Computed Redesign of a Two-Helix Minibinder against UPF0235 Protein Pan181_32710

An aspartate on a strand is the most distinctive residue of the site studied here. It is the only aspartate in the site, and it lies between a run of nonpolar strand residues and a helix rich in lysine. The target is the UPF0235 protein Pan181_32710 from Aeoliella, and the binder is a minibinder of 72 residues. The structures were predicted, and the judgements of binding were computed from them; nothing was measured. Whether any of these designs binds in reality is unknown.

Target sequence: MLDLEIQGDAVLLPVKARAGGRVNGATGVRQGALLVSVTQVAEKGKANKAIAAVLAKLLGCSKSQLDLVRGATSSEKVFLVSGVGVEAIQDRVKQILGDA

Starting binder sequence: DEHLFAFLNHEQTQALFMFLFRLRAELEESGEASEEFIRFIKRMLAILLRIIRRANARAEEEDEEEEEEENQ

The aspartate is Asp67 of the target. In the starting model, Arg53 on the binder's second helix formed a salt bridge with it, and the neighbouring Leu49 lay against both Asp67 and Leu80. Asn56 of the binder made a hydrogen bond to the backbone of the target's Leu68. The first helix covered the nonpolar part of the site: Gln14 and Phe17 rested on Val69, Met18 reached Leu12, Arg70 and Val78, and Phe21 spanned Glu5, Ile6, Gln7, Leu12 and Leu80. Arg22 paired with the target's Glu5. Towards the end of the second helix, a run of binder glutamates faced the target's Lys44, Lys46 and Lys49. Each trial below made one or more changes to the best design so far, and a changed design replaced it only when predicted to bind better.

1. The first trial made the change E70K, near the end of the binder's second helix. On this prediction, E70K would make binding no different, and the starting design was retained. Glu70 had made only slight contact with the target's Lys46, and Lys70 made no steady contact at all. The change placed a positive side chain near a positive patch, but the original contact was so light that there was probably little to lose.

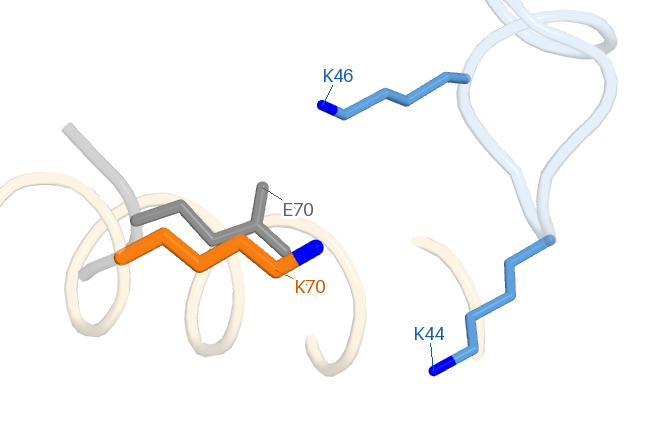
Close-up of E70K, with Lys44 and Lys46 of the target drawn; the old side chain is gray, the new one orange and the target's residues blue. Each close-up shows one of several predicted models, with close polar atoms joined by dashes; the text follows the consensus of the predictions, so the two can differ.

2. The second trial made the change E64R, also on the second helix. E64R was scored, and the predicted verdict was neutral, so it was not carried forward. Glu64 had formed a salt bridge with the target's Lys49, whereas Arg64 held no steady contact, as might be expected when two positive side chains meet. Elsewhere, the binder's Gln14 gained contact with Arg70 of the target. The contacts do not show whether this offset the lost salt bridge or whether that bridge had mattered little.

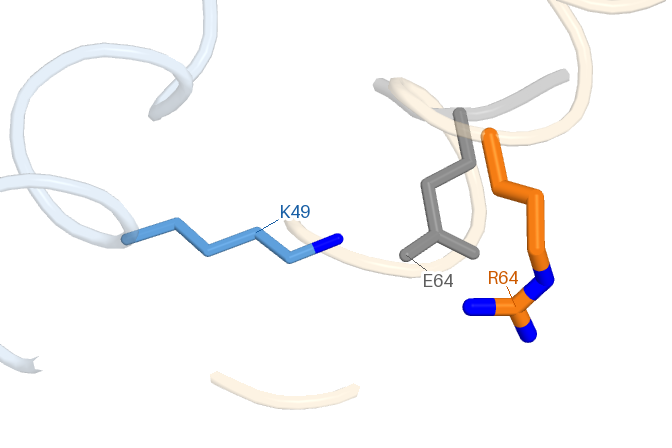
Close-up of E64R, with Lys49 of the target drawn.

3. The third trial made the change Q14M, in the middle of the first helix. The interface with the target after Q14M was predicted to be plausibly more stable, and the variant became the best design so far. Gln14 had touched only Val69; Met14 reached Leu68, Val69, Arg70 and Ala72. A nonpolar side chain probably suited this largely nonpolar stretch better than an amide. Other contacts shifted too: Arg24 gained a hydrogen bond to the target's Gln7 and Glu60 came to rest on Lys49, while Phe21 lost its contacts with Glu5 and Ile6.

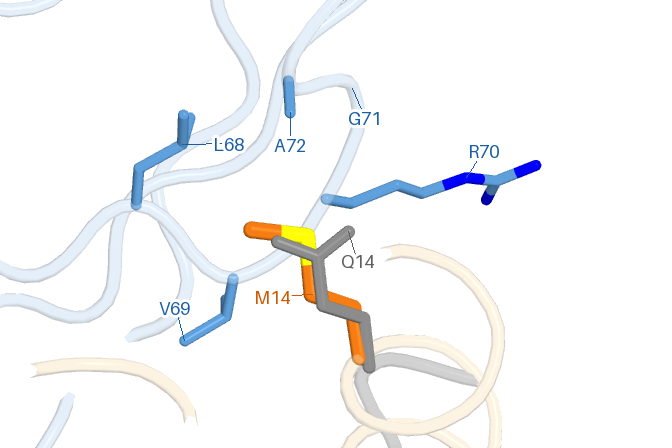
Close-up of Q14M, with Leu68, Val69, Arg70, Gly71 and Ala72 of the target drawn.

4. The fourth trial made the change D63A, on the second helix beside the target's lysine-bearing helix. Summed up in a word, D63A was neutral for predicted binding, and the Met14 design remained the best so far. Asp63 had made hydrogen bonds to the backbone of Gly45 and Lys46, but it also sat close to Glu43, another negative residue. Ala63 gave up those bonds and rested against Gly45 and Lys46 instead. The loss of the hydrogen bonds may have been balanced by relief from the like charge.

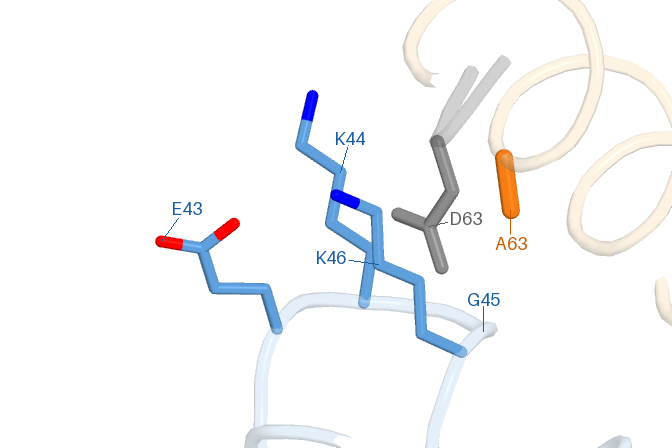
Close-up of D63A, with Glu43, Lys44, Gly45 and Lys46 of the target drawn.

5. The fifth trial combined F17W, R22H, D63A and E65Q. In the modelled complex with the target, this variant was predicted to bind more favorably than the best design so far, and all four changes were carried forward. Phe17 had touched Val69 alone, whereas Trp17 also reached Leu12 and Leu80. At position 22, a salt bridge with the target's Glu5 gave way to a hydrogen bond from His22, and the arginine's closeness to the positive Arg70 was removed. Ala63 again lay against Gly45 and Lys46, and residue 65 had no steady contact before or after. Because D63A had made no difference alone on the same background, the gain probably needed at least one of the other changes. The larger aromatic surface of Trp17 is a plausible contributor, but the trial did not isolate it.

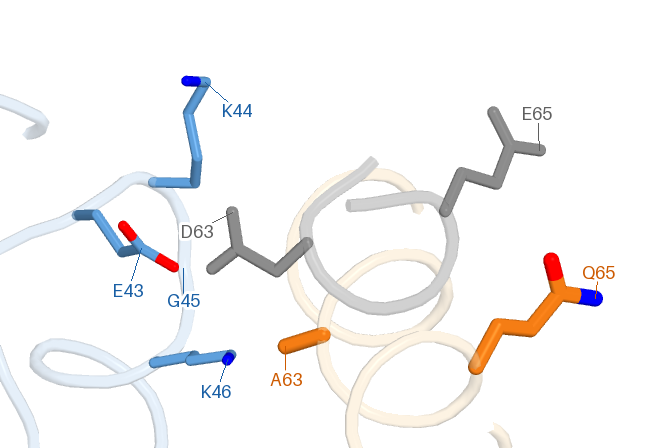
Close-up of D63A and E65Q, with Glu43, Lys44, Gly45 and Lys46 of the target drawn.

6. The sixth trial made the change E60D, on the second helix. On this prediction, E60D would make binding no different, and Glu60 was kept. Both the glutamate and the shorter aspartate rested on the target's Lys49. The two side chains carry the same charge, which probably explains why the exchange mattered so little.

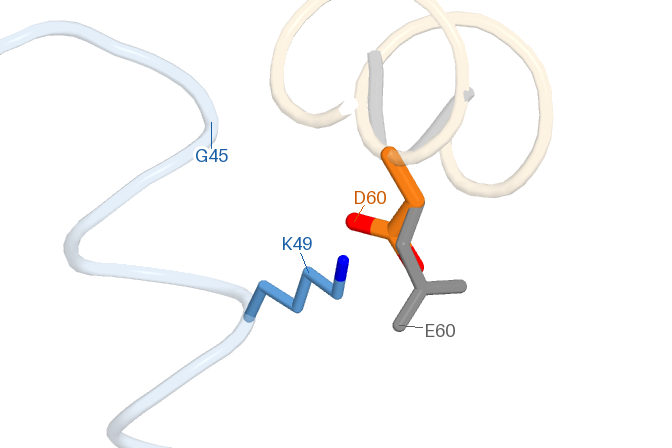
Close-up of E60D, with Gly45 and Lys49 of the target drawn.

7. The seventh trial combined H10N, H22R, A63D and Q65E, the last three restoring residues of the starting design. The combination was scored, and the predicted verdict was a loss, so none of it was carried forward. Arg22 recovered its salt bridge with Glu5 but again sat near the target's Arg70. Asp63 regained a hydrogen bond to the backbone of Lys46 while keeping its contacts with Gly45 and Lys46. Residue 10 touched Ala72 only lightly in either form, and residue 65 again made no steady contact. Glu11 of the binder lost a hydrogen bond to Thr73, and Met18 lost its contact with Val69. The renewed crowding of positive charge at position 22 may have contributed, but the four changes cannot be separated.

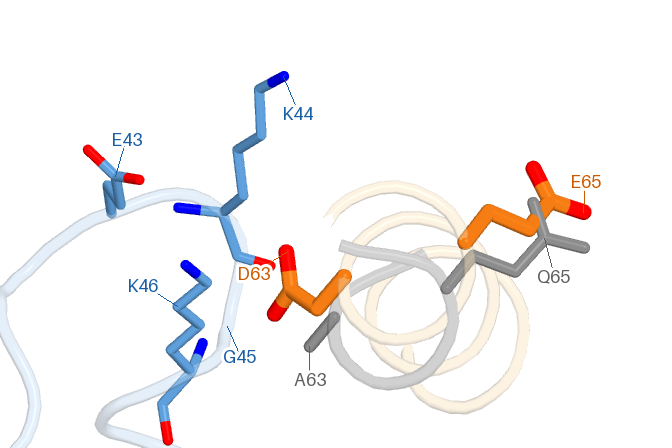
Close-up of A63D and Q65E, with Glu43, Lys44, Gly45 and Lys46 of the target drawn.

8. The eighth trial combined F7G, M14Q, W17F and A55G. The interface with the target after these changes was predicted to be plausibly less stable, and the best design so far stood. Gln14 made a hydrogen bond to the backbone of Leu68 and still touched Val69 and Arg70, but lost the contact with Ala72. Phe17 kept Val69 and gave up Leu12 and Leu80. Residues 7 and 55 had no steady target contact in either form. The reduced nonpolar coverage from the first helix is a likely part of the loss, although the trial does not divide it between the changes.

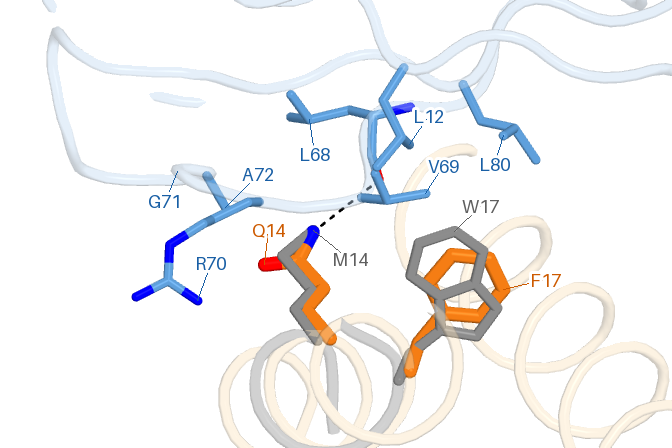
Close-up of M14Q and W17F, with Leu12, Leu68, Val69, Arg70, Gly71, Ala72 and Leu80 of the target drawn.

9. The ninth trial combined H10Q, W17F, H22R and A63E. Summed up in a word, the combination was worse for predicted binding, and it was set aside. Phe17 again touched only Val69, without Leu12 and Leu80. Arg22 formed a salt bridge with Glu5, and Glu63 made a hydrogen bond to the backbone of Lys46 while losing contact with Gly45. Gln10, like His10, met Ala72 only lightly. Phe21 gained Leu80, but Met14 lost Ala72, Met18 lost Arg70 and Glu11 lost a hydrogen bond to Thr73. The smaller aromatic surface at position 17 may have weakened the nonpolar contact, though its share is unknown.

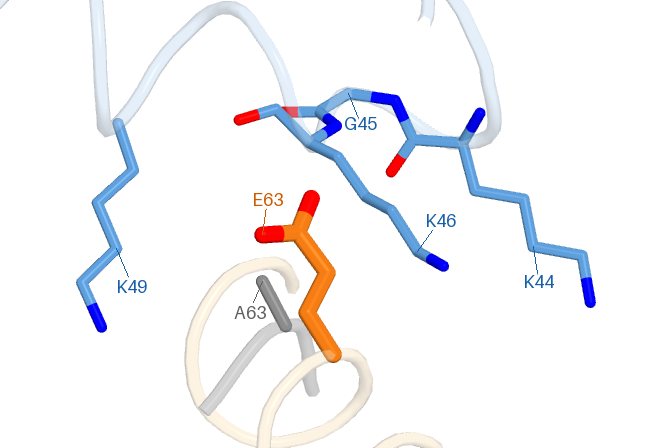
Close-up of A63E, with Lys44, Gly45, Lys46 and Lys49 of the target drawn.

10. The tenth trial combined F21N, H22Y, N56W and A63L. In the modelled complex with the target, this variant was predicted to bind far less favorably than the best design so far, and it was rejected. Before the changes, Phe21 had covered Gln7 and Leu12, His22 had bonded to Glu5, Asn56 had bonded to the backbone of Leu68, and Ala63 had rested on Gly45 and Lys46. The variant's placement on the target could not be predicted reliably, so no new contacts can be read. Exchanging a large aromatic for a polar asparagine at position 21 could plausibly have hurt, but any of the four changes may be responsible.

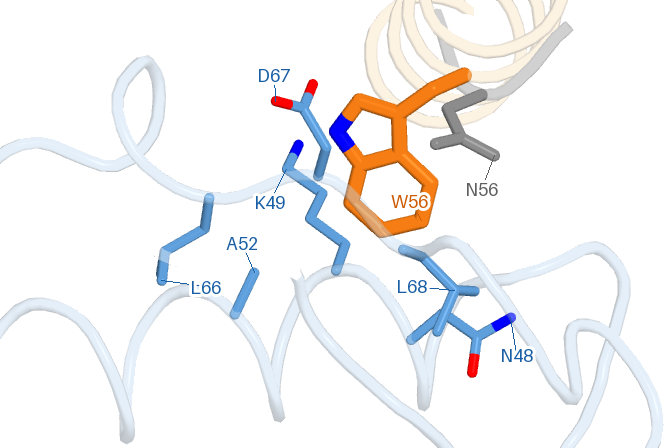
Close-up of N56W, with Asn48, Lys49, Ala52, Leu66, Asp67 and Leu68 of the target drawn.

11. The eleventh trial made the change R24I, on the first helix. On this prediction, R24I would make binding no different, and Arg24 was kept. The arginine had lain against the target's Gln7 and made a hydrogen bond to it; Ile24 only grazed that residue. The contacts alone would have suggested a loss, so they do not explain the neutral result.

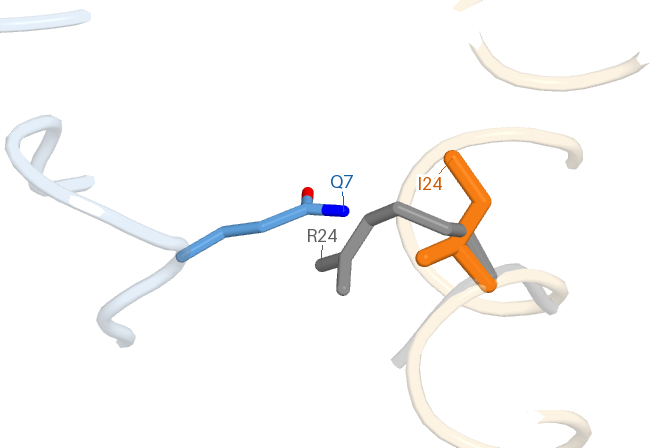
Close-up of R24I, with Gln7 of the target drawn.

12. The twelfth trial made the change L45Q, on the second helix. L45Q was scored, and the predicted verdict was a gain; the variant became the best design so far. Leu45 had made no steady contact with the target, whereas Gln45 formed a hydrogen bond to Gln7. The backbone of Phe21 also gained a hydrogen bond to Gln7, while Met18 lost its contact with Val69. A polar side chain probably suited the polar Gln7 better than leucine did.

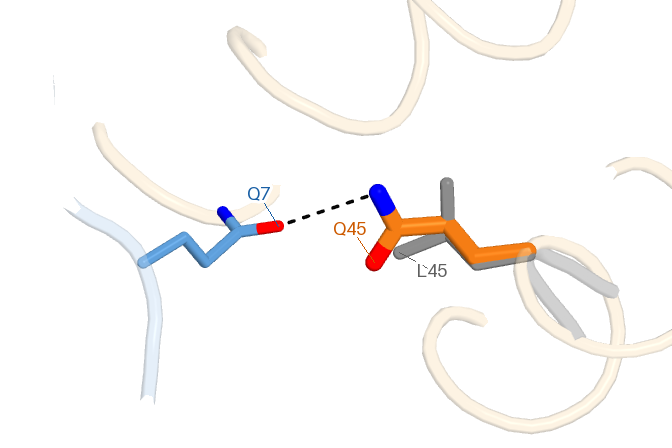
Close-up of L45Q, with Gln7 of the target drawn.

13. The thirteenth trial combined E11D, M14R, F21Q and I52F. The interface with the target after these changes was predicted to be far less stable, and the Gln45 design was retained. Glu11 had made hydrogen bonds to Thr73 and its backbone, Met14 had covered Leu68, Val69, Arg70 and Ala72, and Phe21 had rested on Glu5, Gln7 and Leu12. Ile52 had only skimmed Leu68. No dependable placement emerged for the variant, so its contacts cannot be compared. Placing a charged arginine on the nonpolar stretch, close to the target's own Arg70, is one plausible cause among several.

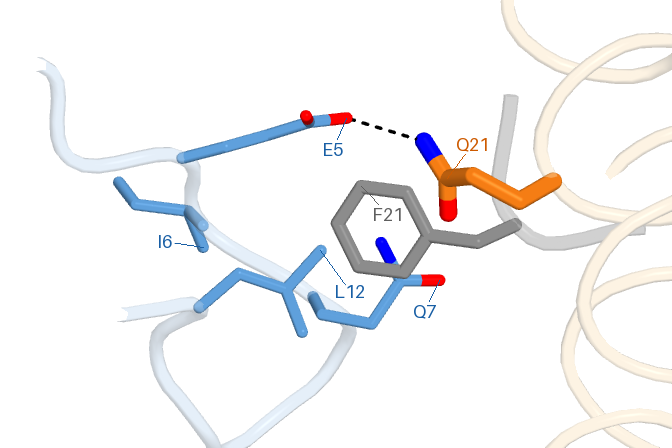
Close-up of F21Q, with Glu5, Ile6, Gln7 and Leu12 of the target drawn.

14. The fourteenth trial made the change M14T. Summed up in a word, M14T was worse for predicted binding, and Met14 was kept. Of the four target residues that Met14 had covered, Thr14 kept only Val69. Glu11 also lost its hydrogen bonds to Thr73 and its backbone, and Ala63 lost contact with Gly45. As this was a single change, the loss can be assigned to it, probably because threonine is smaller and more polar than methionine.

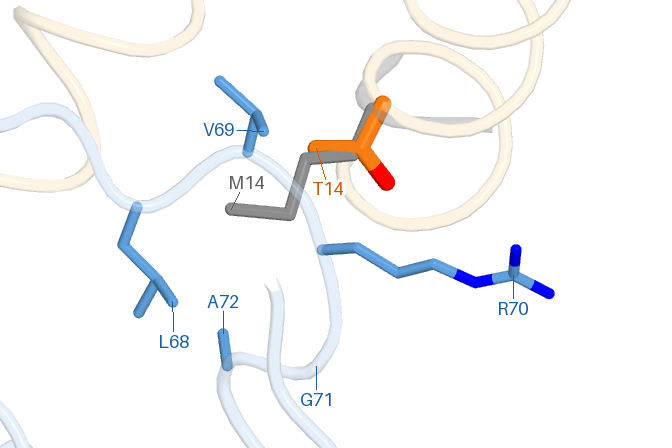
Close-up of M14T, with Leu68, Val69, Arg70, Gly71 and Ala72 of the target drawn.

15. The fifteenth trial combined E11Y, F21I, E64D and E70N. In the modelled complex with the target, this variant was predicted to bind far less favorably than the best design so far, and it was rejected. The changes replaced Glu11, with its hydrogen bonds to Thr73; Phe21, with its contacts to Glu5, Gln7 and Leu12; and Glu64 and Glu70, with their salt bridges to Lys49 and Lys46. The variant's position on the target was again too uncertain to interpret. The loss of the aromatic ring at position 21 may have contributed, but the trial does not isolate it.

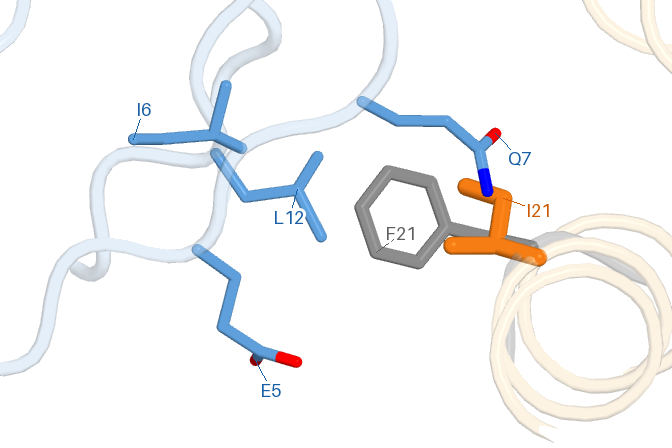
Close-up of F21I, the variant laid onto the earlier design's pose, with Glu5, Ile6, Gln7 and Leu12 of the target drawn.

16. The sixteenth trial made the change R24Y. On this prediction, R24Y would make binding weaker, and Arg24 stayed. Tyr24 still rested on the target's Gln7 but lacked the arginine's hydrogen bond. That missing bond is not a sufficient explanation, since isoleucine had lost it as well without a predicted penalty. The contacts leave the difference unexplained.

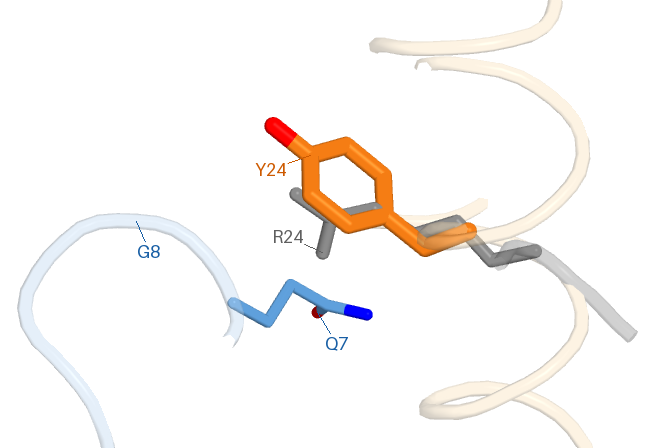
Close-up of R24Y, with Gln7 and Gly8 of the target drawn.

17. The seventeenth trial made the change E64D. It was scored, and the predicted verdict was neutral, so Glu64 was retained. Asp64 preserved the salt bridge with the target's Lys49 but lost the broader contact alongside it. The conserved negative charge probably made the two residues nearly interchangeable here.

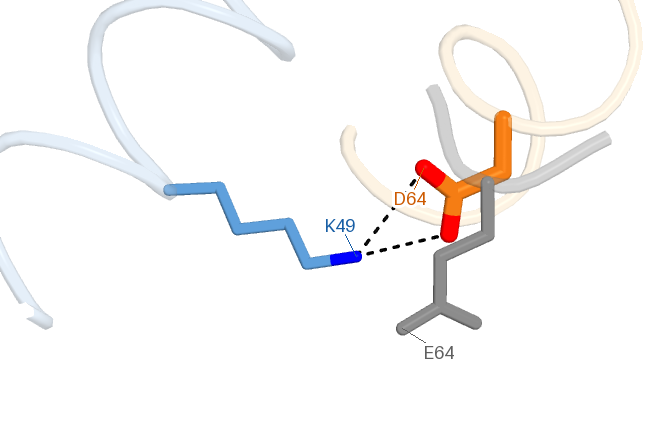
Close-up of E64D, with Lys49 of the target drawn.

18. The eighteenth trial made the change E70L. The interface with the target after E70L was predicted to be plausibly as stable as before, and Glu70 was kept. Glu70 had formed a salt bridge with Lys46, while Leu70 made only fleeting contact with it. As with lysine at this position, the neutral result suggests that a charge pair near the end of the helix contributed little.

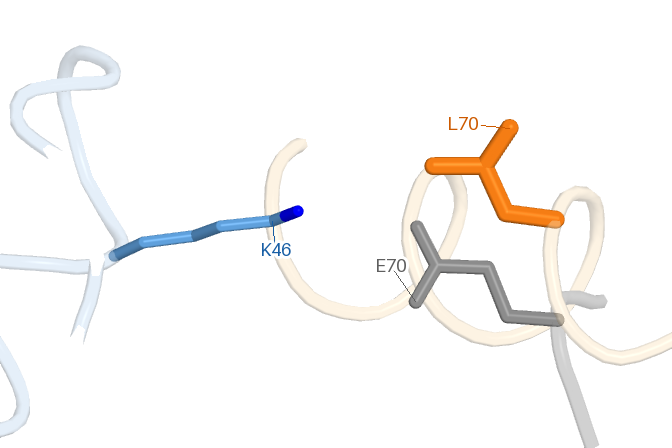
Close-up of E70L, with Lys46 of the target drawn.

19. The nineteenth trial combined H10N, M14Q, R39E and K42A. Summed up in a word, the combination was worse for predicted binding, and it was not carried forward. Gln14 kept Val69 but lost Leu68, Arg70 and Ala72, and Glu11 lost its hydrogen bonds to Thr73 and its backbone. Asn10 gave up the faint contact His10 had made with Ala72, and residues 39 and 42 had no steady target contact in either form. The return of a polar amide at position 14 is the likeliest contributor, though the other changes cannot be excluded.

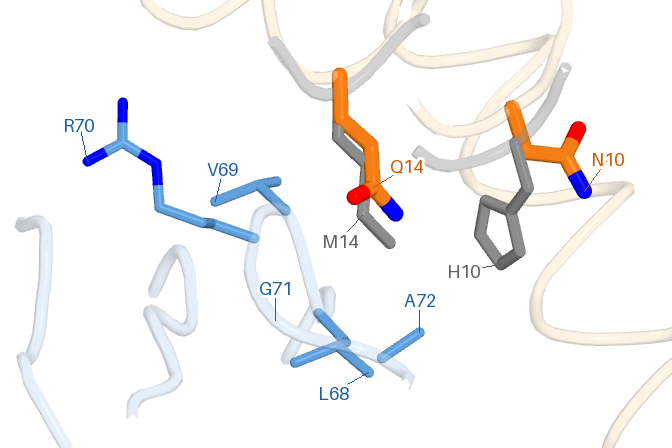
Close-up of M14Q and H10N, with Leu68, Val69, Arg70, Gly71 and Ala72 of the target drawn.

The best design overall was therefore the one established by L45Q. It differed from the start by Q14M, F17W, R22H, L45Q, D63A and E65Q, and it was predicted to bind far better than the starting design.

Final binder sequence: DEHLFAFLNHEQTMALWMFLFHLRAELEESGEASEEFIRFIKRMQAILLRIIRRANARAEEEAEQEEEEENQ

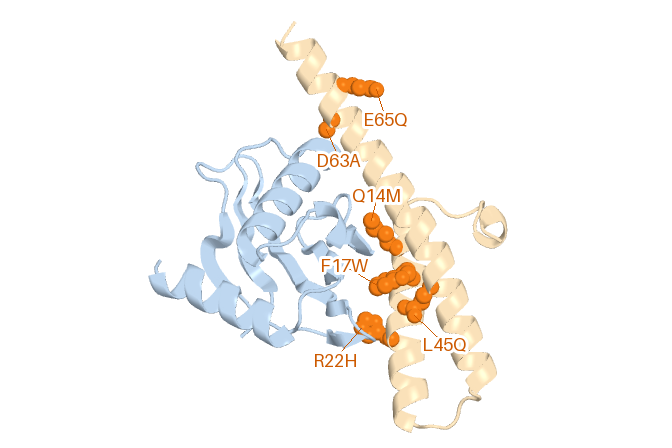
The whole final complex, with the target pale blue, the binder pale orange and the side chains that differ from the start shown as orange spheres.

Taken together, the predictions favor a binder whose first helix lays nonpolar side chains across the target's Leu12, Leu68, Val69 and Leu80. Position 14 gave the clearest evidence: methionine was favored over glutamine and threonine in single changes, and polar replacements there are best avoided. Tryptophan at position 17 touched more of this surface than phenylalanine, but it was only ever tested alongside other changes. An aromatic residue at position 21 also seems prudent, since asparagine, glutamine and isoleucine each appeared in combinations with large predicted losses, none of which isolates the position.

Around this nonpolar surface, the target calls for selective polar contacts. Glutamine at position 45, facing Gln7, was favored in a single change. Histidine at position 22, facing Glu5, belonged to a favored combination, and the return of arginine coincided with predicted losses without being shown to cause them. At position 24, arginine and isoleucine were equivalent, whereas tyrosine was disfavored. Glu11, facing Thr73, and Asn56, facing the backbone of Leu68, are reasonable to keep, although neither was tested alone. Arg53, paired with Asp67, was never changed, so its importance remains an assumption.

The lysine-bearing helix was more forgiving. Alanine and aspartate were equivalent at position 63 when exchanged alone, and aspartate could stand in for glutamate at positions 60 and 64. Even the loss of a salt bridge at position 64 or 70 had no predicted cost. Acidic residues suit these lysines on grounds of charge, but the predictions give little reason to expect large gains from refining them. They favor attention first to the nonpolar surface and to the polar contact at Gln7.